The target is a thioredoxin domain-containing protein from Acidobacteriota, possibly a single domain of it.

Target sequence: MRFLATTVILLGLAIHAFAGENLKLNPRLDYTSDSEDGPLITGDKMEAGAVAGKPAYIILYQEGCYNSKRQARRTVSLYEKYKGQVQFVVIDLDRYLSPAQQGLRKKYFHGIIPHVVVVDKSGAALYDADGEVDESIISGLLDKALQ

Starting nanobody, numbered sequentially along the chain: EVQLLESGGGLVQAGDSLRLSCAASGRTSSIFMVGWFRQAPGKEREFVAAIIWNVDVTYYADSVKGRFTISRDNAKNTVYLQMNSLKPEDTAIYYCAAHRGGRGLGPDREDSYDYWGQGTQVTVSS

Predicted starting complex, target first:
């Protein structure tokens, strides 16, 4: 059906992303090894997906993976630079995934961690690949997506 | 497999402009990023500029920012390096390089690139 979306959605005019907020590294983990358990990135609204109208950075990772730990550090660094402008969706494949996050896993994940996606405001993928990716590559894509 | 061929090098005077071309052939649909590097006599090869193929995101070394422009023509599978206000210290062999897929360690790192051209000489006399 059409939404009964109206002026009642004044809270919906808060255009900030409702994906992950207050993202930080887990302070109890050693990010220089693959020997530790636990979520690599913590924060609020960690089960959220992406919504249309804003660029999004999406990471899918597993706990204890050294490559994922390195990308988690880059992810938190990017979050500090782009929070409020870009949605950050953090998918820990070892934990519960919300229905929205299961949809993103089905769409993008093919079995290799970490996996990183950048989408523009329309939801089109500007980046979609397995493995670590340098912060400068992602920031260039996000800057383009924000134009 | 991707092959890269640089062209457009030559001898010019300080202050002149020159445009280098990097023509890609083979499995070019897999190219994510193309970069330019240069190596002056007696020096290590250094980063100049890079472009992400599909979205026109560009990166430049500080030493060339404002003078050099990287661009692409997807119909020709070619990346260009427009070099303006050339200086004697720009004298080098210029190499183009390509990275397949989206994985990269950084645009300025040689080990981010899977394929390399043979290079083209640029000589800037004072």
């Amino acid at each position: 059906m059409r939404f009964l979306a109206t002026t009642v959605i004044l809270l919906g005019l808060a255009i900030h992303a409702f994906a992950g907020e207050n993202l930080k590294l887990n302070p109890r983990l050693d990010y220089t090894s693959d020997s530790e358990d636990g979520p690599l990135i913590t924060g609020d609204k960690m089960e959220a997906g992406a919504v249309a109208g804003k660029p999004a950075y999406i990471i899918l990772y597993q706990e204890g993976c050294y490559n994922s730990k390195r990308q988690a550090r880059r992810t938190v660094s990017l979050y500090e630079k782009y929070k409020g402008q870009v949605q950050f969706v953090v998918i820990d494949l070892d934990r519960y995934l919300s229905p929205a996050q299961q949809g993103l896993r089905k769409k993008y994940f093919h079995g290799i961690i970490p996996h990183v996606v950048v989408v523009d405001k329309s939801g089109a993928a500007l980046y979609d690949a397995d493995g670590e990716v340098d912060e400068s590559i992602i920031s260039g894509l996000l800057d383009k997506a924000l134009q | 497999e991707v092959q890269l061929l640089e062209s457009g090098g030559g001898l010019v005077q300080a202050g002149d402009s020159l445009r280098l071309s990097c023509a890609a052939s083979g499995r070019t649909s897999s190219i994510f990023m193309v970069g330019w590097f240069r190596q002056a006599p007696g020096k290590e090869r250094e980063f100049v500029a890079a472009i992400i193929w599909n979205v026109d995101v560009t990166y430049y070394a500080d030493s060339v920012k404002g003078r050099f422009t990287i661009s692409r023509d997807n119909a020709k599978n070619t990346v260009y390096l427009q070099m303006n206000s050339l200086k004697p210290e720009d004298t080098a062999i210029y190499y183009c390089a390509a990275h397949r897929g989206g994985r990269g360690l950084g645009p300025d790192r040689e080990d981010s690139y899977d394929y390399w051209g043979q290079g083209t000489q640029v000589t800037v006399s004072s």

All the structures and binding outcomes that follow come from computer prediction, and none has been measured.

Our first mutant changes glycine 106 to methionine, in the nanobody's CDR3, and the modelled interface improves greatly. The glycine only grazed the target's Asp134 and Ile137, whereas methionine lies along the target loop formed by Glu132, Val133 and Asp134. Around it, binder Gly102 and Gly104 gain backbone hydrogen bonds to target Asp130, and Leu105 gains one to Glu132. Binder Phe32 leaves Ile137, and Gly102 loses its bond to Tyr127. The long side chain probably helps seat CDR3 against the target's backbone. This becomes the incumbent, our best design so far.

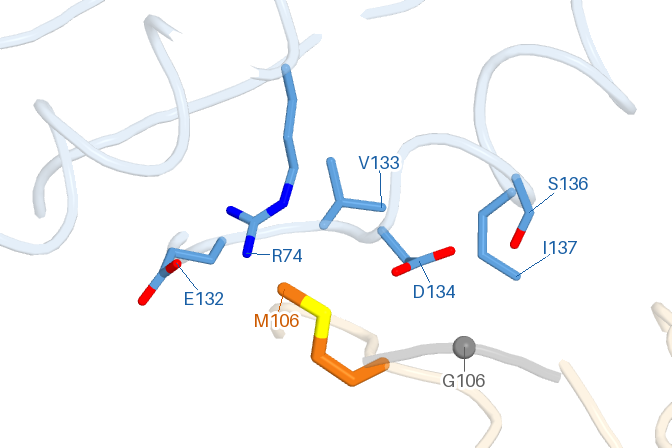
Glycine 106 to methionine near target Arg74, Glu132, Val133 and Asp134, with the old side chain gray, the new one orange and target residues blue. Throughout, dashed lines are the polar contacts of just the one model drawn; the description keeps to bonds found in a majority of the models.

Next, in CDR2, valine 55 to glutamine is predicted to be tolerated, with no real gain or loss. Valine rested against Lys144 on a target helix. Glutamine leans on Leu141 instead, while its backbone hydrogen-bonds to Lys144. That looks like an even trade, and the incumbent stays.

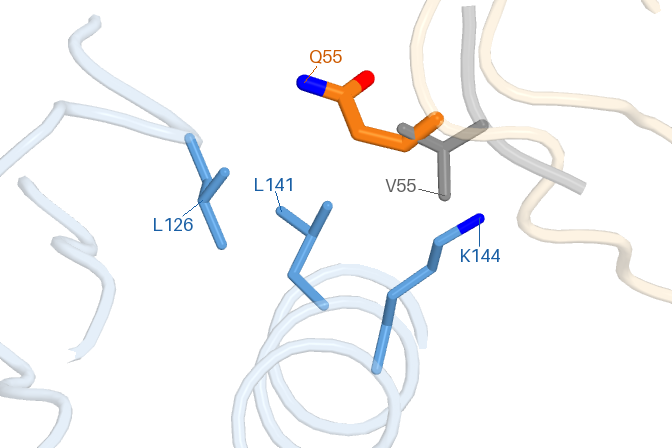
Valine 55 to glutamine, with target Leu126, Leu141 and Lys144.

Now take aspartate 56 to glutamate, valine 57 to leucine, leucine 105 to glutamate and proline 107 to methionine together. The modelled interface deteriorates. Binder Glu56 loses a faint contact with the target, but Leu57 reaches more of the helix, Glu105 keeps the old leucine's contacts, and Met107 trades proline's packing for a backbone bond to target Asp134. Elsewhere, binder Met33 and Ile52 lose hydrophobic contacts, Tyr59 loses its bond to Ile137, and Asp108 approaches the similarly charged Asp134. Placing an acid against the nonpolar Ile137 may be costly, but we cannot single out any change.

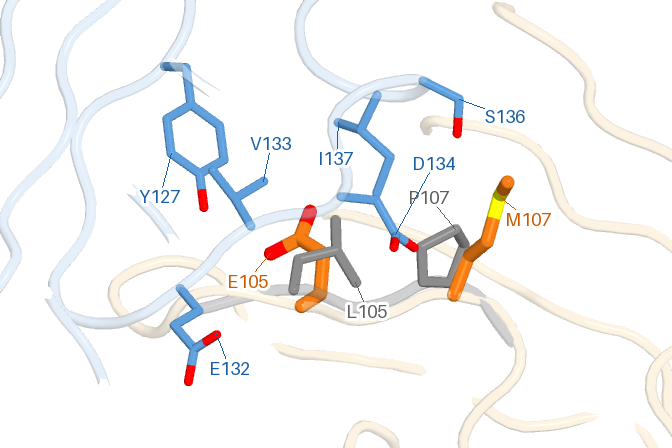
Leucine 105 to glutamate and proline 107 to methionine, with target Tyr127, Glu132, Val133, Asp134, Ser136 and Ile137.

Leucine 105 to proline, on its own, is expected to reduce affinity. Proline finds nonpolar company in the target's Tyr127, Val133 and Ile137, but the backbone hydrogen bonds to Glu132 and Asp134 vanish, and binder Met33 slips off Ile137. Proline has no amide hydrogen to donate and restricts the chain's shape, which probably spoils the backbone pairing. We keep leucine.

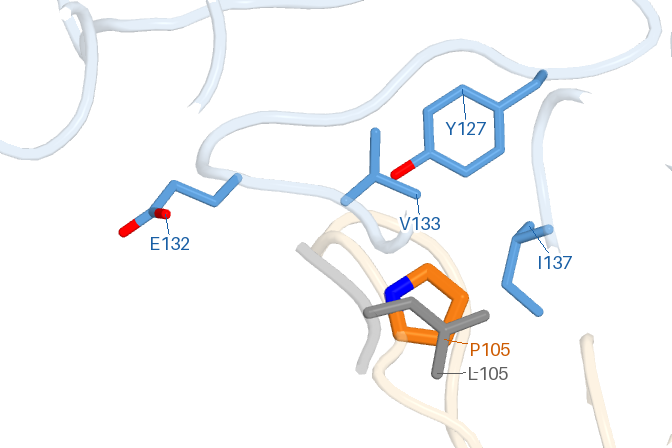
Leucine 105 to proline, with target Tyr127, Glu132, Val133 and Ile137.

What about methionine 106 to leucine? This is predicted to be damaging. Leucine still covers target Val133 and Asp134, but no longer reaches Glu132. Both side chains are hydrophobic, so the difference probably lies in methionine's longer, unbranched shape, which can follow the loop further. Methionine stays.

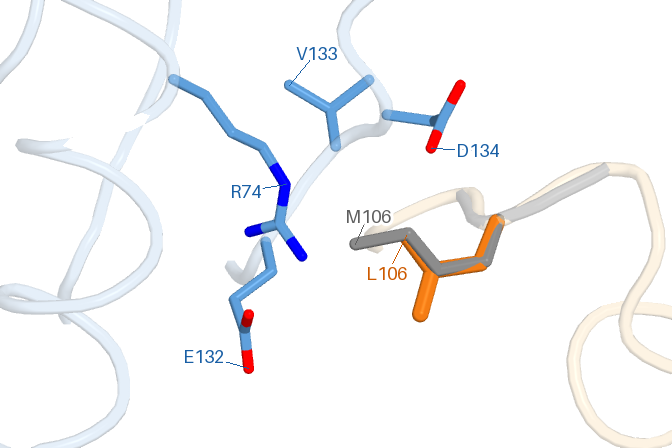
Methionine 106 to leucine, with target Arg74, Glu132, Val133 and Asp134.

With glycine 102 to threonine, also in CDR3, the modelled interface deteriorates sharply. The glycine's backbone was bonded to that of Asp130, at the end of a target strand, and threonine hardly meets that residue. Binder Tyr59 also loses a hydrogen bond to target Ser136. A side chain may simply be hard to accommodate here.

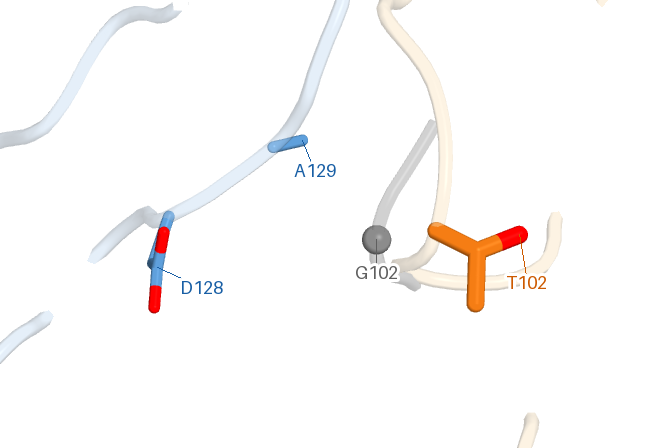
Glycine 102 to threonine, with target Asp128 and Ala129.

Glycine 102 to lysine is expected to reduce affinity greatly. The backbone bond to target Asp130 survives, so the contacts do not explain the loss. Since two very different side chains both fare badly, I would infer that this position needs glycine's small size or its backbone freedom. The incumbent keeps Gly102.

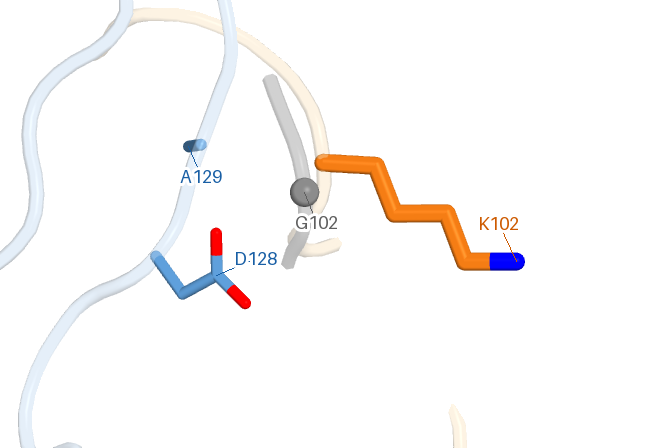
Glycine 102 to lysine, with target Asp128 and Ala129.

Further along CDR3, proline 107 to leucine is predicted to be advantageous. Proline sat against target Asp134 and Ile137. Leucine keeps the Ile137 contact and forms a backbone hydrogen bond to Asp134, plausibly through the amide hydrogen that proline lacks. Binder Tyr59 gains contact with Gly140 and loses its bond to Ser136, while Asp108 moves close to the negative charge of Asp134. Methionine made the same backbone bond in a mutant that fared worse, so the bond alone is no guarantee. Leu107 joins the incumbent.

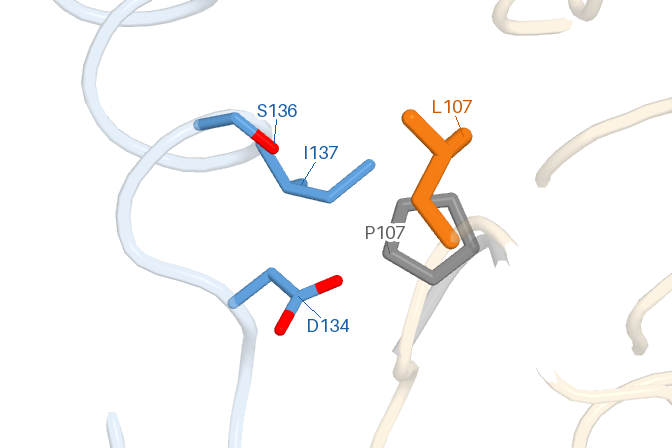
Proline 107 to leucine, with target Asp134, Ser136 and Ile137.

The next mutant combines tyrosine 59 to glycine, arginine 103 to lysine, leucine 105 to asparagine and leucine 107 to isoleucine. It is predicted to be severely damaging. In CDR2, Gly59 gives up all of tyrosine's hold on the target helix. Lys103, like the arginine, is only marginally involved. Asn105 keeps its backbone bonds and adds a hydrogen bond to target Tyr127, but shifts from Ile137 to Val133, and Ile107 lacks the bond to Asp134. Binder Ile52 and Val57 move onto Ile137, while Met33, Ile52 and Gly102 lose their former contacts. Removing the tyrosine is a plausible cause, though it is not isolated here.

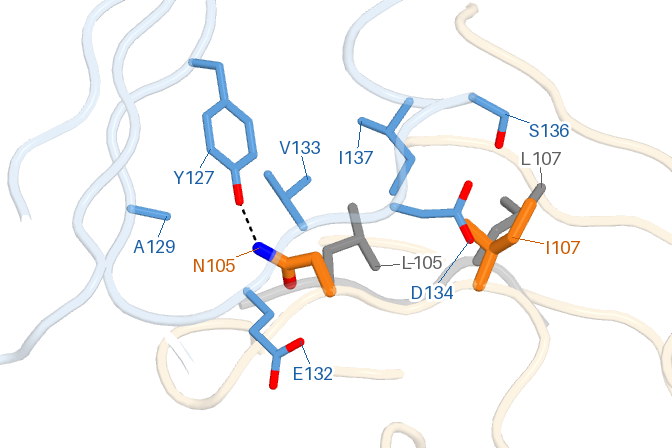
Leucine 105 to asparagine and leucine 107 to isoleucine, with target residues including Tyr127, Val133, Asp134 and Ile137.

Consider tyrosine 59 to phenylalanine, glycine 104 to arginine, leucine 107 to phenylalanine and aspartate 108 to phenylalanine. The modelled interface deteriorates markedly. Phe59 still touches the helix, but without a hydroxyl it makes no hydrogen bond to the backbone of target Ile137. Arg104 and Phe107 preserve their backbone bonds, and Phe107 and Phe108 both settle against Asp134. The missing hydroxyl could matter, as could crowding a charged residue with aromatic rings. The incumbent stands.

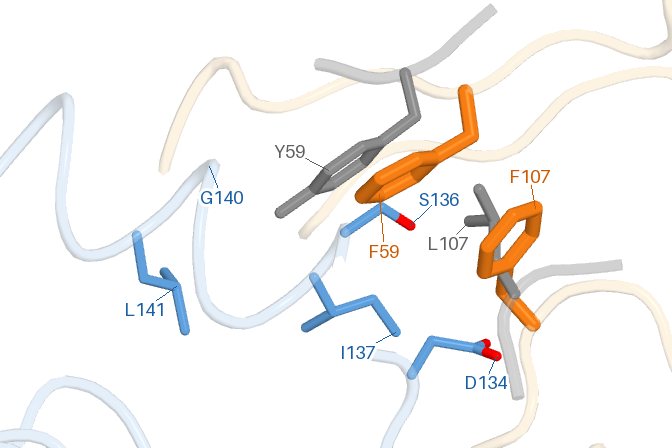
Tyrosine 59 to phenylalanine and leucine 107 to phenylalanine, with target Asp134, Ser136, Ile137, Gly140 and Leu141.

Then come methionine 33 to leucine, valine 55 to leucine, valine 57 to isoleucine and aspartate 108 to glutamate, which together are expected to enhance affinity. Ile57 adds target Leu141 to valine's contacts with Gly140 and Lys144. Leu55 exchanges packing against Lys144 for a backbone hydrogen bond to it. In CDR1, Leu33 only brushes Ile137, where methionine made firmer contact, and Glu108 has just a glancing encounter with Asp134. Fuller coverage of the helix and less repulsion between acids could both contribute. The changes share the credit, and all enter the incumbent.

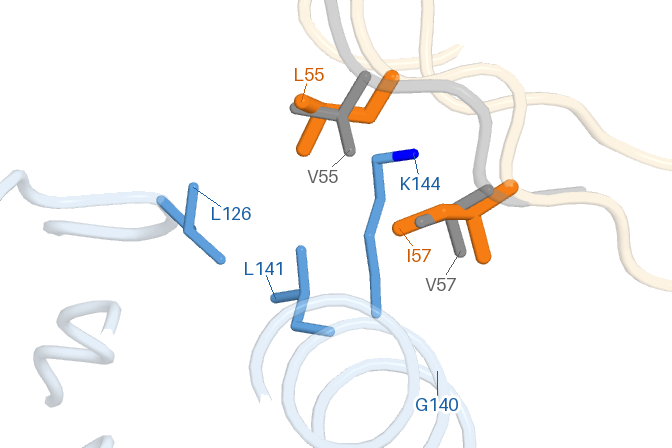
Valine 57 to isoleucine and valine 55 to leucine, with target Leu126, Gly140, Leu141 and Lys144.

Leucine 33 to valine is predicted to be damaging. Leucine's contact with target Ile137 was already light, and the shorter valine has no lasting contact at all. Perhaps even that light touch is useful, or leucine better supports the neighbouring binder loops. We retain leucine.

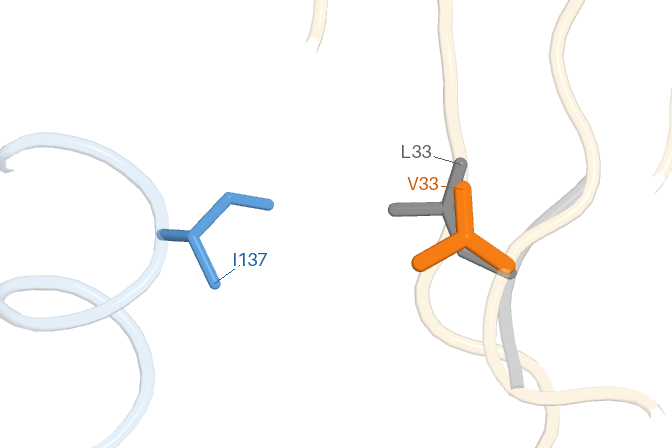
Leucine 33 to valine, with target Ile137.

Now we combine leucine 55 to isoleucine, tyrosine 59 to lysine, glycine 102 to serine and glycine 104 to methionine. A large reduction in affinity is expected. In the incumbent, these positions hydrogen-bond to target Lys144, Ile137 and Asp130. The mutant cannot be placed reliably on the target, so we have no new contacts to interpret. The result fits the earlier sensitivity of Gly102 without proving it responsible, and none of these changes is kept.

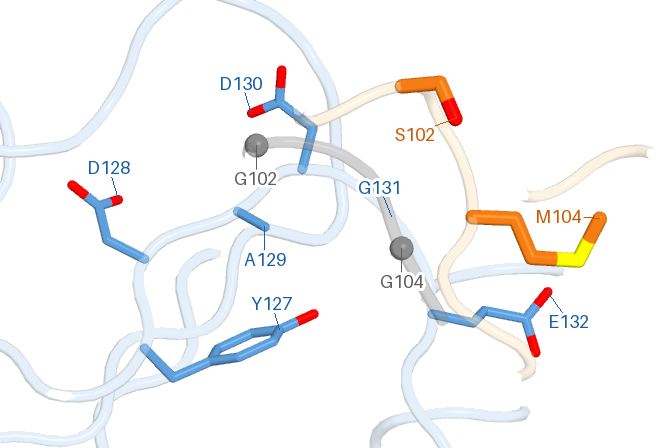
Glycine 104 to methionine and glycine 102 to serine, with the target stretch from Tyr127 to Glu132.

When the only change is tyrosine 59 to arginine, the modelled interface deteriorates steeply. Tyrosine both rested on target Ile137 and hydrogen-bonded to its backbone. Arginine moves both interactions to Ser136, and binder Ile57 loses Lys144. Taken with the other replacements here, this suggests that the site favors a ring and a hydroxyl together. Tyrosine remains.

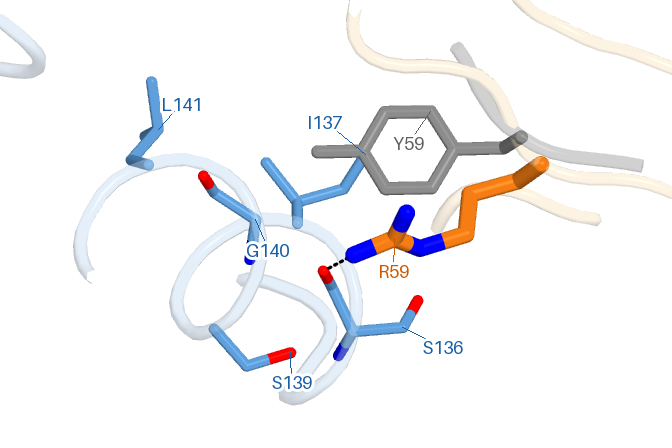
Tyrosine 59 to arginine, with target Ser136, Ile137, Ser139, Gly140 and Leu141.

Also in CDR2, isoleucine 52 to tyrosine is predicted to be highly damaging. Either side chain contacts target Leu141, so the contacts offer no explanation. The larger ring, with its polar tip, may fit poorly between the binder and the helix. Isoleucine stays.

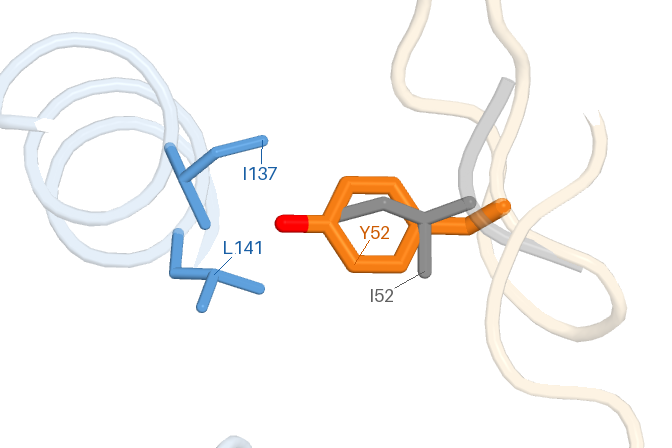
Isoleucine 52 to tyrosine, with target Ile137 and Leu141.

Leucine 33 to tyrosine is expected to reduce affinity substantially. Tyrosine makes fuller contact with target Ile137 than leucine did, but binder Leu105 loses its backbone bond to Glu132. The ring may be nudging CDR3 out of place. With valine also faring worse, an intermediate size seems to suit this position, and the incumbent is unchanged.

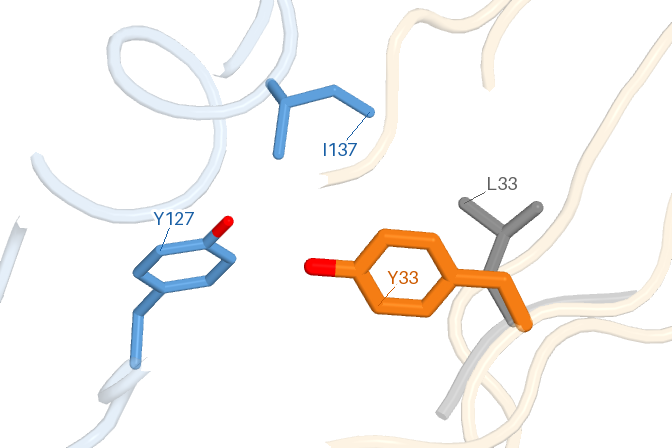
Leucine 33 to tyrosine, with target Tyr127 and Ile137.

The best design overall therefore carries Leu33, Leu55, Ile57, Met106, Leu107 and Glu108. Its interface is modelled with confidence and is predicted to be far better than the starting one.

Final sequence: EVQLLESGGGLVQAGDSLRLSCAASGRTSSIFLVGWFRQAPGKEREFVAAIIWNLDITYYADSVKGRFTISRDNAKNTVYLQMNSLKPEDTAIYYCAAHRGGRGLMLEREDSYDYWGQGTQVTVSS

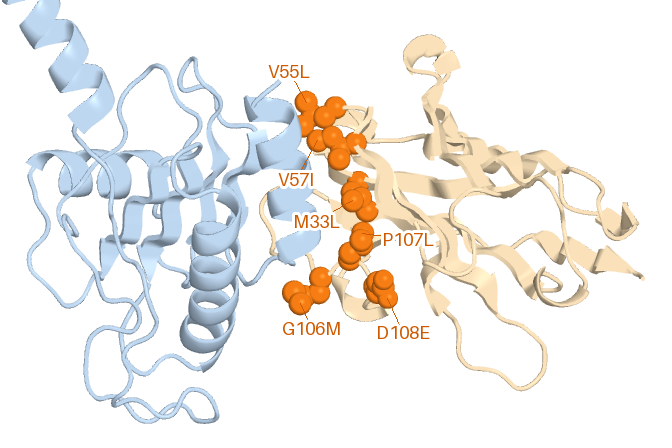
The whole final complex, with the target pale blue, the binder pale orange and the side chains that differ from the start as orange spheres.

So what does this target want from a binder? Along the target's Asp130 to Asp134, the predictions favor backbone hydrogen bonding, supplied by binder Gly102, Gly104, Leu105 and Leu107. They favor glycine at 102, and leucine over proline at 105 and 107. At 106 they favor a long, flexible methionine, which in the final model spans target Glu132, Val133 and Asp134 and reaches Arg74.

On the helix, the predictions favor nonpolar cover for target Ile137, Gly140, Leu141 and Lys144. Binder Leu105, Leu107, Ile52 and Ile57 provide it, with Tyr59 contributing both packing and a hydrogen bond at Ile137, while Phe32 rests on Tyr127 in the nearby strand. Position 55, whose backbone bonds to Lys144, appears more forgiving.

The predictions argue against adding a side chain at 102, replacing Tyr59, putting tyrosine at 33 or 52, or shortening the side chain at 33 or 106. Above all, they disfavor extra packing that comes at the cost of CDR3's backbone bonds to the target.